# Reading a nanobody interface on the acetylase RimI

A tryptophan on a loop, close to a second tryptophan on a helix, is the landmark of this site on RimI, the ribosomal protein S18 acetylase from Paenibacillus. The binder was a nanobody, and each variant was built on the best design so far, here called the working design. Nothing was measured in a lab: structures and outcomes alike were computed.

Target sequence: MLKKLSEPDDQPFLFELYCSSRMAEVRAWGWDEATLRSFLHMQYNAQTGSYRQQYPEAESYIVCQDGQRAGRILIHRTPRCIRVVDITLLPHFQNQGLGTKLLQTFMEESREQNLPLRLSVLRTGRALALYERLGFQNAGESDMYLAMEWNHETCKEVTAHE

Starting nanobody: QVQLQESGGGLVQAGGSLRLSCAASGSSSPINAMGWYRQAPGKEREFVATIMSNSATFYADSVKGRFTISRDNAKNTVYLQMNSLKPEDTAVYYCAVIRLSRGPPYGWYAYWGQGTQVTVSS

Computed backbone of the complex, before any changes:
């Protein structure tokens, strides 16, 4: 279930979601936790500012599961595409099919609006396999990222009788 | 790709000083943190100091008050001023550059220099 960002508690949740998503990996740096959290706060603010600058009309939705805030999805819609700018789940809501269900919701919108669904994925990230399995295709690359695109027409088999 | 060039290592007597430098080149993407790690013979690599993109610094307890990390943003270079050196500071010192993914899926890269030997004689 998706709820548009609107409540006072939603903003602090987004920072805690960010930290929960990153803390385990950055502990390998050997910094103490207070320093890591301060660093992540700086990185979260930079991410938020970057999103506002690049996608000023994007809409943020709180992902709700079992009566709890489970994550966030940030969607930017234009006349040319629908973009998943950010999809993030709390660790204990991961690997339960929730991410797939969220993507399929916007894949349905992509089909209904006849617009491609686009996102970027880290070249070395685990989510790349999921996106490929769902039918996203490589649409370009940059330093750390692959641009990926899902189009309802590209989900037909090439050998289909068209 | 980030390329790292370290310099400034050497042999020094206890109580002496050295200044390490590390220049990062080859990428236009933001670097989230730069810093120094060290590895003594028979030990695991350990954190020494870092400077973040906003110039905030953090030090391992073993070097606080003796080492100072700084940077030159125009040259994309970090420095480690090491004062009051002890034999226990003897190690290969590695420059590290950390780049974080901006958003999900989350990940990070570390780029390492080749290392520079610091030897502190008693």
């Amino acid at each position: 279930m998706l709820k548009k960002l609107s409540e006072p508690d939603d903003q602090p949740f987004l920072f805690e979601l960010y930290c929960s998503s990153r803390m385990a990996e950055v502990r390998a740096w050997g910094w103490d936790e207070a320093t890591l959290r301060s660093f992540l706060h700086m990185q979260y603010n930079a991410q938020t500012g970057s999103y506002r600058q690049q996608y000023p009309e994007a809409e943020s939705y709180i992902v709700c599961q079992d009566g709890q805030r489970a994550g966030r999805i940030l969607i930017h819609r234009t006349p040319r595409c629908i973009r998943v700018v950010d999809i993030t789940l709390l660790p204990h809501f991961q690997n339960q099919g929730l991410g797939t269900k969220l993507l399929q919701t916007f894949m349905e919108e992509s089909r209904e609006q006849n617009l491609p669904l686009r996102l970027s994925v880290l070249r070395t990230g685990r989510a790349l396999a999921l996106y490929e399995r769902l039918g996203f295709q490589n649409a370009g690359e940059s330093d750390m990222y692959l641009a990926m695109e899902w189009n309802h027409e590209t989900c037909k088999e090439v050998t289909a009788h068209e | 790709q980030v390329q790292l060039q370290e310099s400034g290592g050497g042999l020094v007597q206890a109580g002496g000083s050295l200044r390490l430098s590390c220049a990062a080149s080859g990428s236009s993407s933001p670097i989230n943190a730069m810093g120094w790690y060290r590895q003594a013979p028979g030990k695991e690599r350990e954190f020494v100091a870092t400077i973040m993109s906003n110039s905030a610094t953090f030090y391992a307890d073993s070097v606080k008050g003796r080492f100072t990390i700084s940077r030159d943003n125009a040259k994309n270079t970090v420095y480690l001023q090491m004062n009051s050196l002890k034999p226990e500071d003897t190690a290969v010192y590695y420059c590290a550059v950390i780049r974080l993914s901006r958003g999900p899926p989350y990940g990070w890269y570390a780029y390492w220099g080749q290392g520079t030997q610091v030897t502190v004689s008693s």

Numbering runs sequentially along each chain and follows no antibody scheme. All changes were in the nanobody. At the start, its framework and CDR2 gathered around the target's loop tryptophan, W31, while CDR3 stretched from the target's W29 and R22 to Y145.

## 1. L100I + R102V

With L100I + R102V in CDR3, the modelled interface deteriorated. L100 had packed against the target's R22, W29, F39 and Q43, whereas isoleucine only grazed Q43. Valine lost the backbone hydrogen bonds that R102 had made to target Q47 and Y145, and the pose shifted.

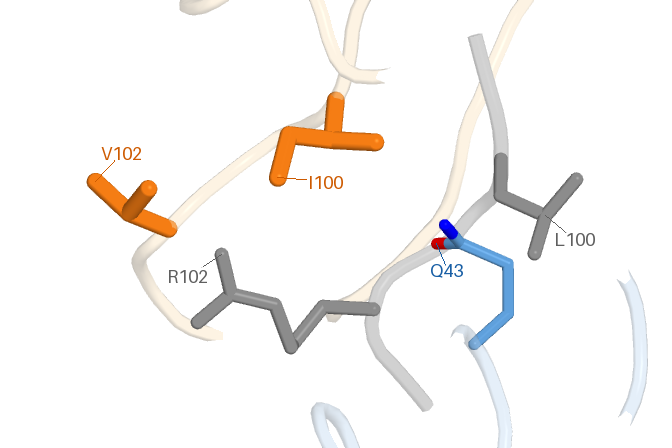
L100I + R102V near target Q43, with old side chains in gray, new ones in orange and target residues in blue. Throughout, dashed lines are the polar contacts of just the one model drawn; the text follows the consensus of the predictions, so the two can differ.

## 2. S101T + G107N

The CDR3 pair S101T + G107N brought a predicted loss. Both original residues had hydrogen-bonded to the target's R22. In a shifted pose, asparagine still bonded to it, but threonine lay against target Y145 instead, and the salt bridge from binder R99 to target D143 disappeared.

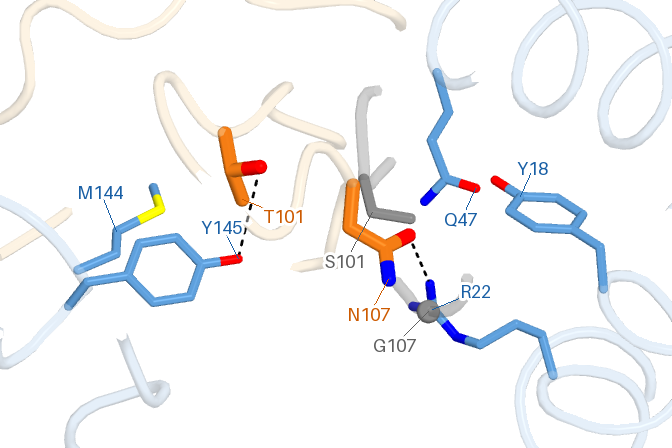
S101T + G107N with target Y18, R22, Q47, M144 and Y145.

## 3. S53N + Y109W

Predicted affinity was much lower for S53N + Y109W. Position 53 in CDR2 made no steady contact either way, and both aromatics at 109 in CDR3 rested on the target's M144. Those contacts explained little, but the pose moved and CDR1 lost hydrogen bonds to target D143 and Q43.

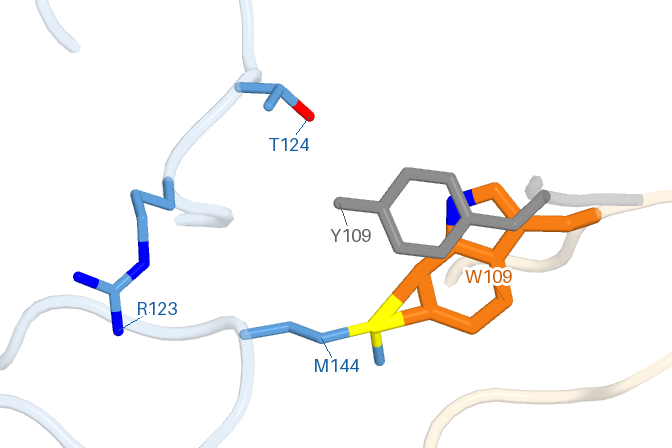
Y109W beside target R123, T124 and M144.

## 4. R99Y + L100M + G103Y

R99Y + L100M + G103Y, all in CDR3, underperformed in silico. Neutral tyrosine could not reproduce R99's salt bridge to the target's D143, and methionine kept only target Q43 among leucine's partners. Y103 reached target S142, but the shifted pose also cost binder S101 its bonds to target R22.

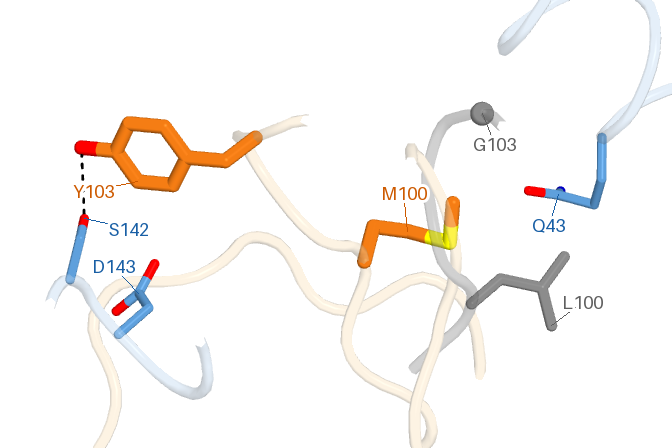
L100M + G103Y with target Q43, S142 and D143.

## 5. M52L + Y109G

The modelled interface improved with M52L + Y109G, which became the working design. In CDR2, leucine kept methionine's packing on the target's W31, F39 and M42 and added S38. Glycine gave up most of the contact with target M144.

The pose shifted, bringing binder A33 and I98 onto target F39 and drawing L100 away from R22. Leucine may have suited the hydrophobic patch, or removing tyrosine may have let CDR3 resettle; the two were not tested separately.

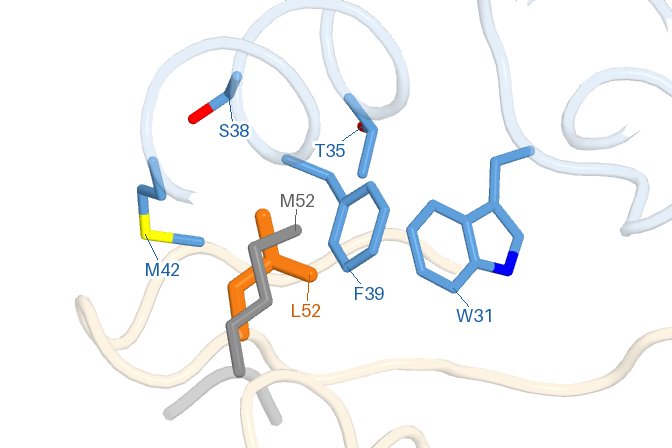
M52L among target W31, T35, S38, F39 and M42.

## 6. L100V + R102Y

A predicted loss followed L100V + R102Y. L100 was by now only brushing the target's Q43 and A46, while the backbone of R102 bonded to target D143. Neither replacement made a steady contact, and binder A33 came off target F39.

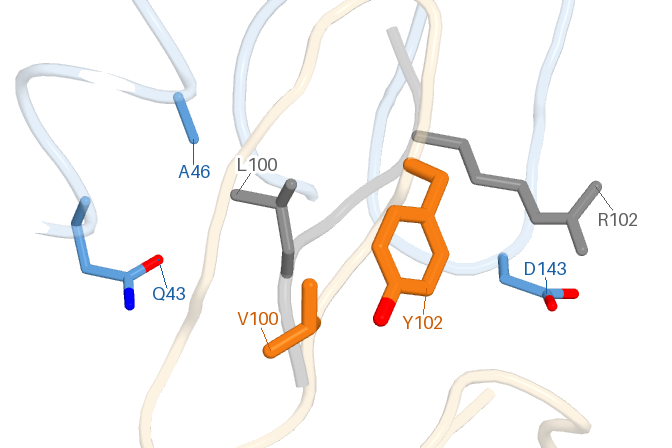
L100V + R102Y near target Q43, A46 and D143.

## 7. N54V + R99W + P104L

N54V + R99W + P104L underperformed badly in silico. Valine in CDR2 lost asparagine's contact with the target's M42, and tryptophan exchanged the salt bridge to D143 for a glancing touch on M144. Leucine lay on target Q54 where proline had met Y55. Binder A33 and L52 both left target F39, suggesting that the disturbance reached the hydrophobic patch.

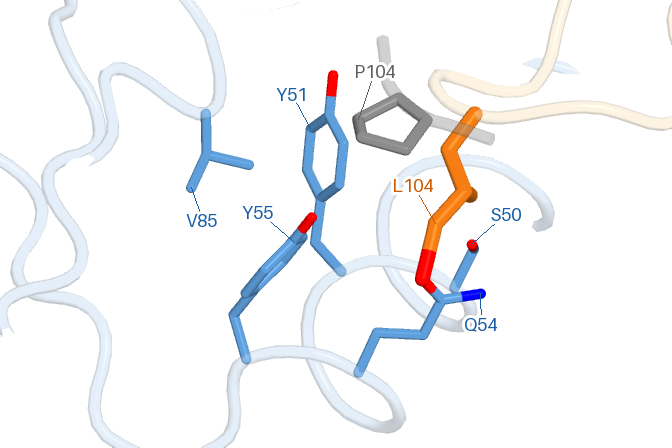
P104L with target S50, Y51, Q54, Y55 and V85.

## 8. S101D + Y106W

Predicted affinity was higher with S101D + Y106W, and both changes were carried forward. S101 had sat against the target's M144 and Y145. Aspartate instead formed a salt bridge with target R22, a hydrogen bond to Y18 and backbone bonds to Q43 and Q47. A carboxylate is a natural partner for neighbouring arginine and tyrosine donors.

Tryptophan gave up Y106's contacts with target Q47, S50, Y51 and Q54, and binder R99 lost its bridge to target D143. Aspartate therefore looked the likelier source of the gain, though it was not isolated.

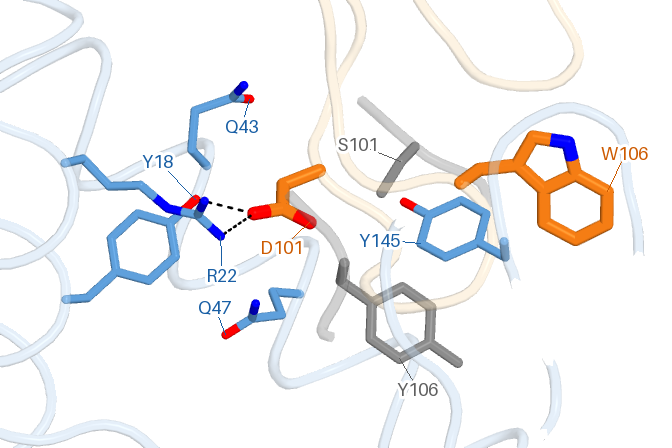
S101D + Y106W with target Y18, R22, Q43, Q47 and Y145.

## 9. N54D + W108N

The modelled interface deteriorated sharply with N54D + W108N, and the binder could no longer be placed reliably. W108 in CDR3 had nestled among target residues including R22, V26, W29, F39 and L40, a surface that a small polar asparagine could hardly cover. N54 had bonded to target S38 and touched M42, so adding a charge there may also have hurt.

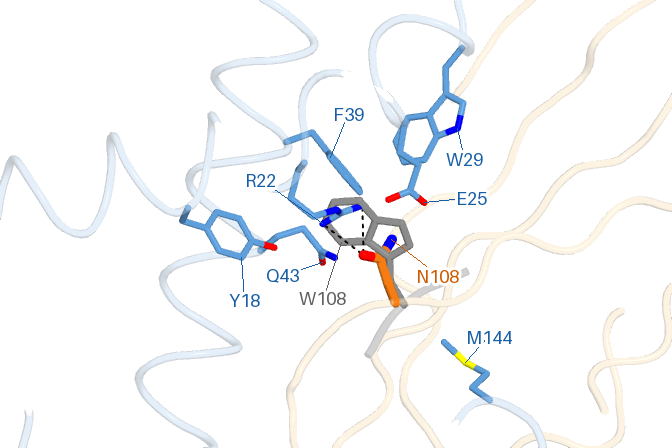
W108N with target Y18, R22, E25, W29, F39, Q43 and M144.

## 10. L52I + F58W

Two conservative CDR2 changes, L52I + F58W, produced a large predicted loss. Tryptophan kept phenylalanine's partners, the target's W31, D32 and T35. Isoleucine held onto target W31 and M42 but lost T35, S38 and F39. Branching nearer the backbone may have fitted this patch poorly, although the bulkier ring at 58 could share the blame.

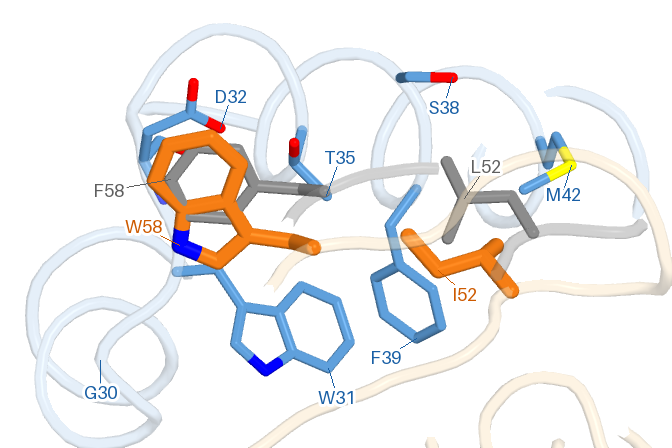
L52I + F58W against target W31, D32, T35, S38, F39 and M42.

## 11. D101N + G107L

For D101N + G107L, predicted affinity was far lower. Asparagine resembles aspartate without the charge, and it lost the whole network with the target's Y18, R22, Q43 and Q47. Leucine found target L122, where glycine had only skimmed Y145. The result suggested that the charge at 101 mattered, though leucine might also have displaced the loop.

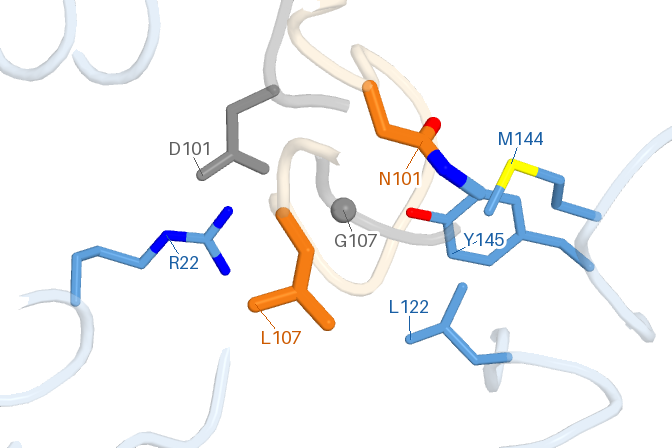
D101N + G107L with target R22, L122, M144 and Y145.

## 12. N54V + R99K

N54V + R99K fell well short of the working design in silico. Valine still touched the target's M42 but could not hydrogen-bond to S38, and lysine lost R99's backbone bond to target Q43. Binder D101, though unchanged, parted from target Y18 and R22, which may have been the greater cost.

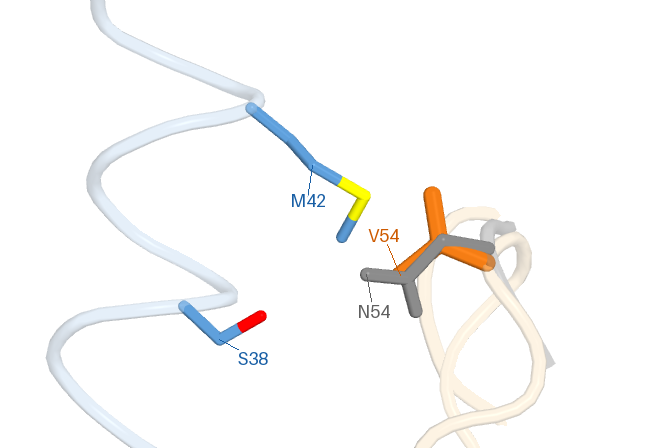
N54V beside target S38 and M42.

## 13. L52D + R99K

A steep predicted loss came with L52D + R99K, leaving no dependable pose. Leucine had packed among the target's W31, F39 and M42, where burying a carboxylate would be costly. Lysine again replaced the arginine whose backbone had bonded to target Q43, so aspartate could not be blamed alone.

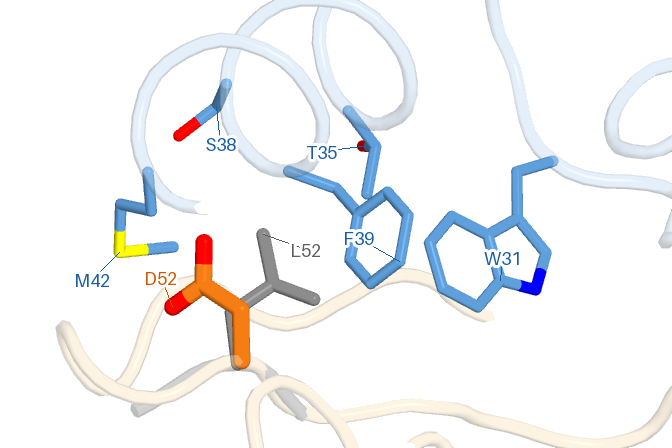
L52D laid onto the earlier pose, with target W31, T35, S38, F39 and M42.

## 14. A56E + R99E + L100V

A56E + R99E + L100V outperformed the working design in silico and replaced it. In CDR2, alanine had made no steady contact, but the longer glutamate hydrogen-bonded to the target's S38, while binder N54 lost its own bond there.

E99 kept the backbone bond to target Q43, which needs no positive charge. V100 retained target A46 and released M42, and binder P104 and W106 gained target Y145 and Q54, respectively. L100V had also appeared in a losing variant, so its own contribution stayed unclear.

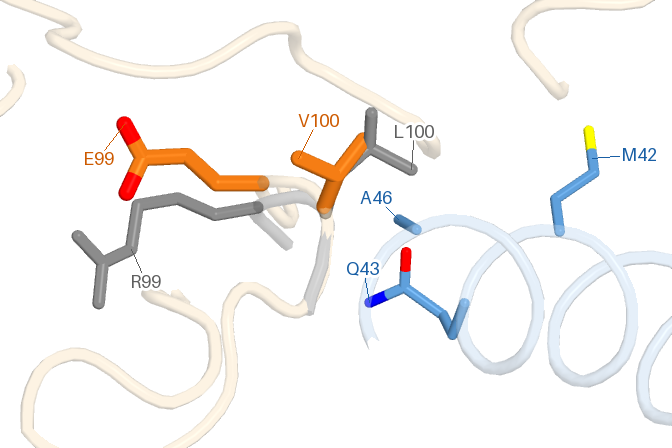
R99E + L100V with target M42, Q43 and A46.

## 15. T57R + P105G

With T57R + P105G, predicted affinity was lower. Neither residue at 57 in CDR2 steadily touched the target. In CDR3, proline had packed on the target's Y145, and glycine scarcely reached it. Losing that ring probably removed both a packing surface and some loop rigidity.

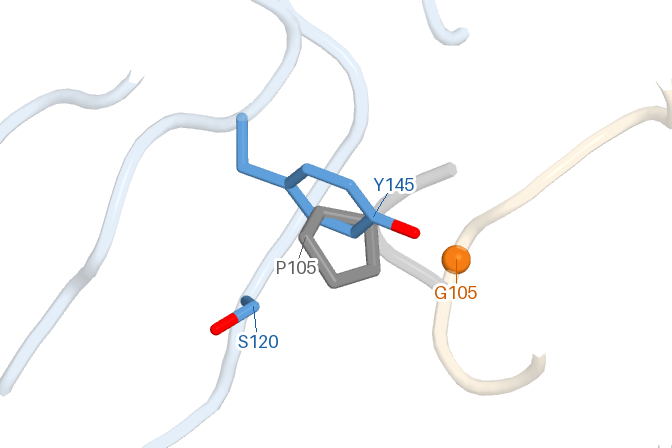
P105G near target S120 and Y145.

## 16. A33N + L52N

A33N + L52N made the modelled interface deteriorate severely, with no trustworthy pose emerging. A33 in CDR1 and L52 in CDR2 had both packed on the target's W31 and F39. Two polar amides were probably a poor match for those aromatic faces.

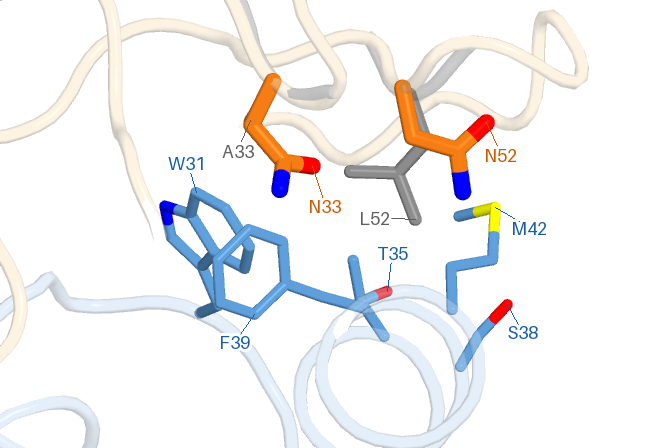
A33N + L52N laid onto the earlier pose, with target W31, T35, S38, F39 and M42.

## 17. N32A + G107R + W108L

The outcome for N32A + G107R + W108L was a predicted loss. Alanine in CDR1 kept the target's F39 but lost M42 and the hydrogen bond to Q43. Arginine picked up target M144, where glycine had made little contact. Leucine retained only target R22 from tryptophan's broad footprint, suggesting that hydrophobicity without size was not enough.

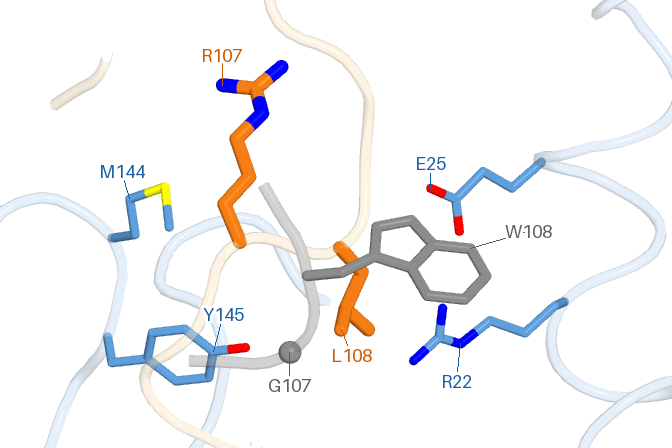
G107R + W108L with target R22, E25, M144 and Y145.

## The resulting design

The best design was variant 14, carrying M52L + A56E + R99E + L100V + S101D + Y106W + Y109G. It far outperformed the starting nanobody in silico, and its interface was predicted with confidence.

Final nanobody: QVQLQESGGGLVQAGGSLRLSCAASGSSSPINAMGWYRQAPGKEREFVATILSNSETFYADSVKGRFTISRDNAKNTVYLQMNSLKPEDTAVYYCAVIEVDRGPPWGWGAYWGQGTQVTVSS

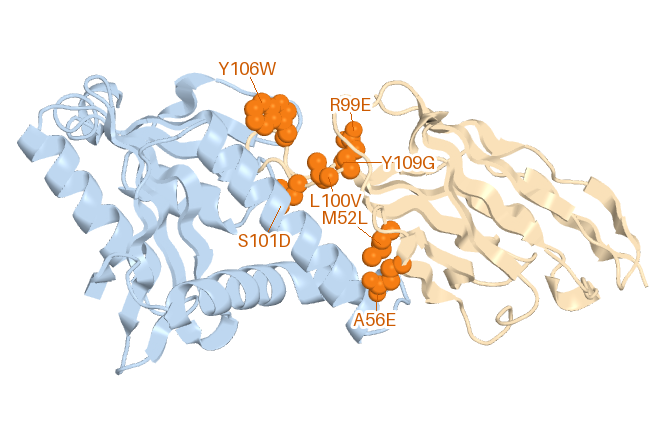
The final complex, with the target in pale blue, the binder in pale orange and the changed side chains as orange spheres.

## What this target wants

The predictions favored hydrophobic cover for the target's W29, W31, F39 and M42. On the binder, that meant leucine at 52, a small alanine at 33, an aromatic at 58 and a large tryptophan at 108, supported by I98 and the framework's Y37 and F47.

They also favored a polar anchor: aspartate at binder position 101, facing target R22 and Y18, with N32 and the CDR3 backbone bonding to target Q43. At the edges, the best design had an acidic side chain at 56 reaching target S38 and prolines at 104 and 105 resting on target Y145.

Since changes always came in groups, single-position lessons remain inferences. The predictions argued against polar or beta-branched residues at binder position 52, a neutral residue at 101, a smaller side chain at 108, and valine or aspartate in place of N54.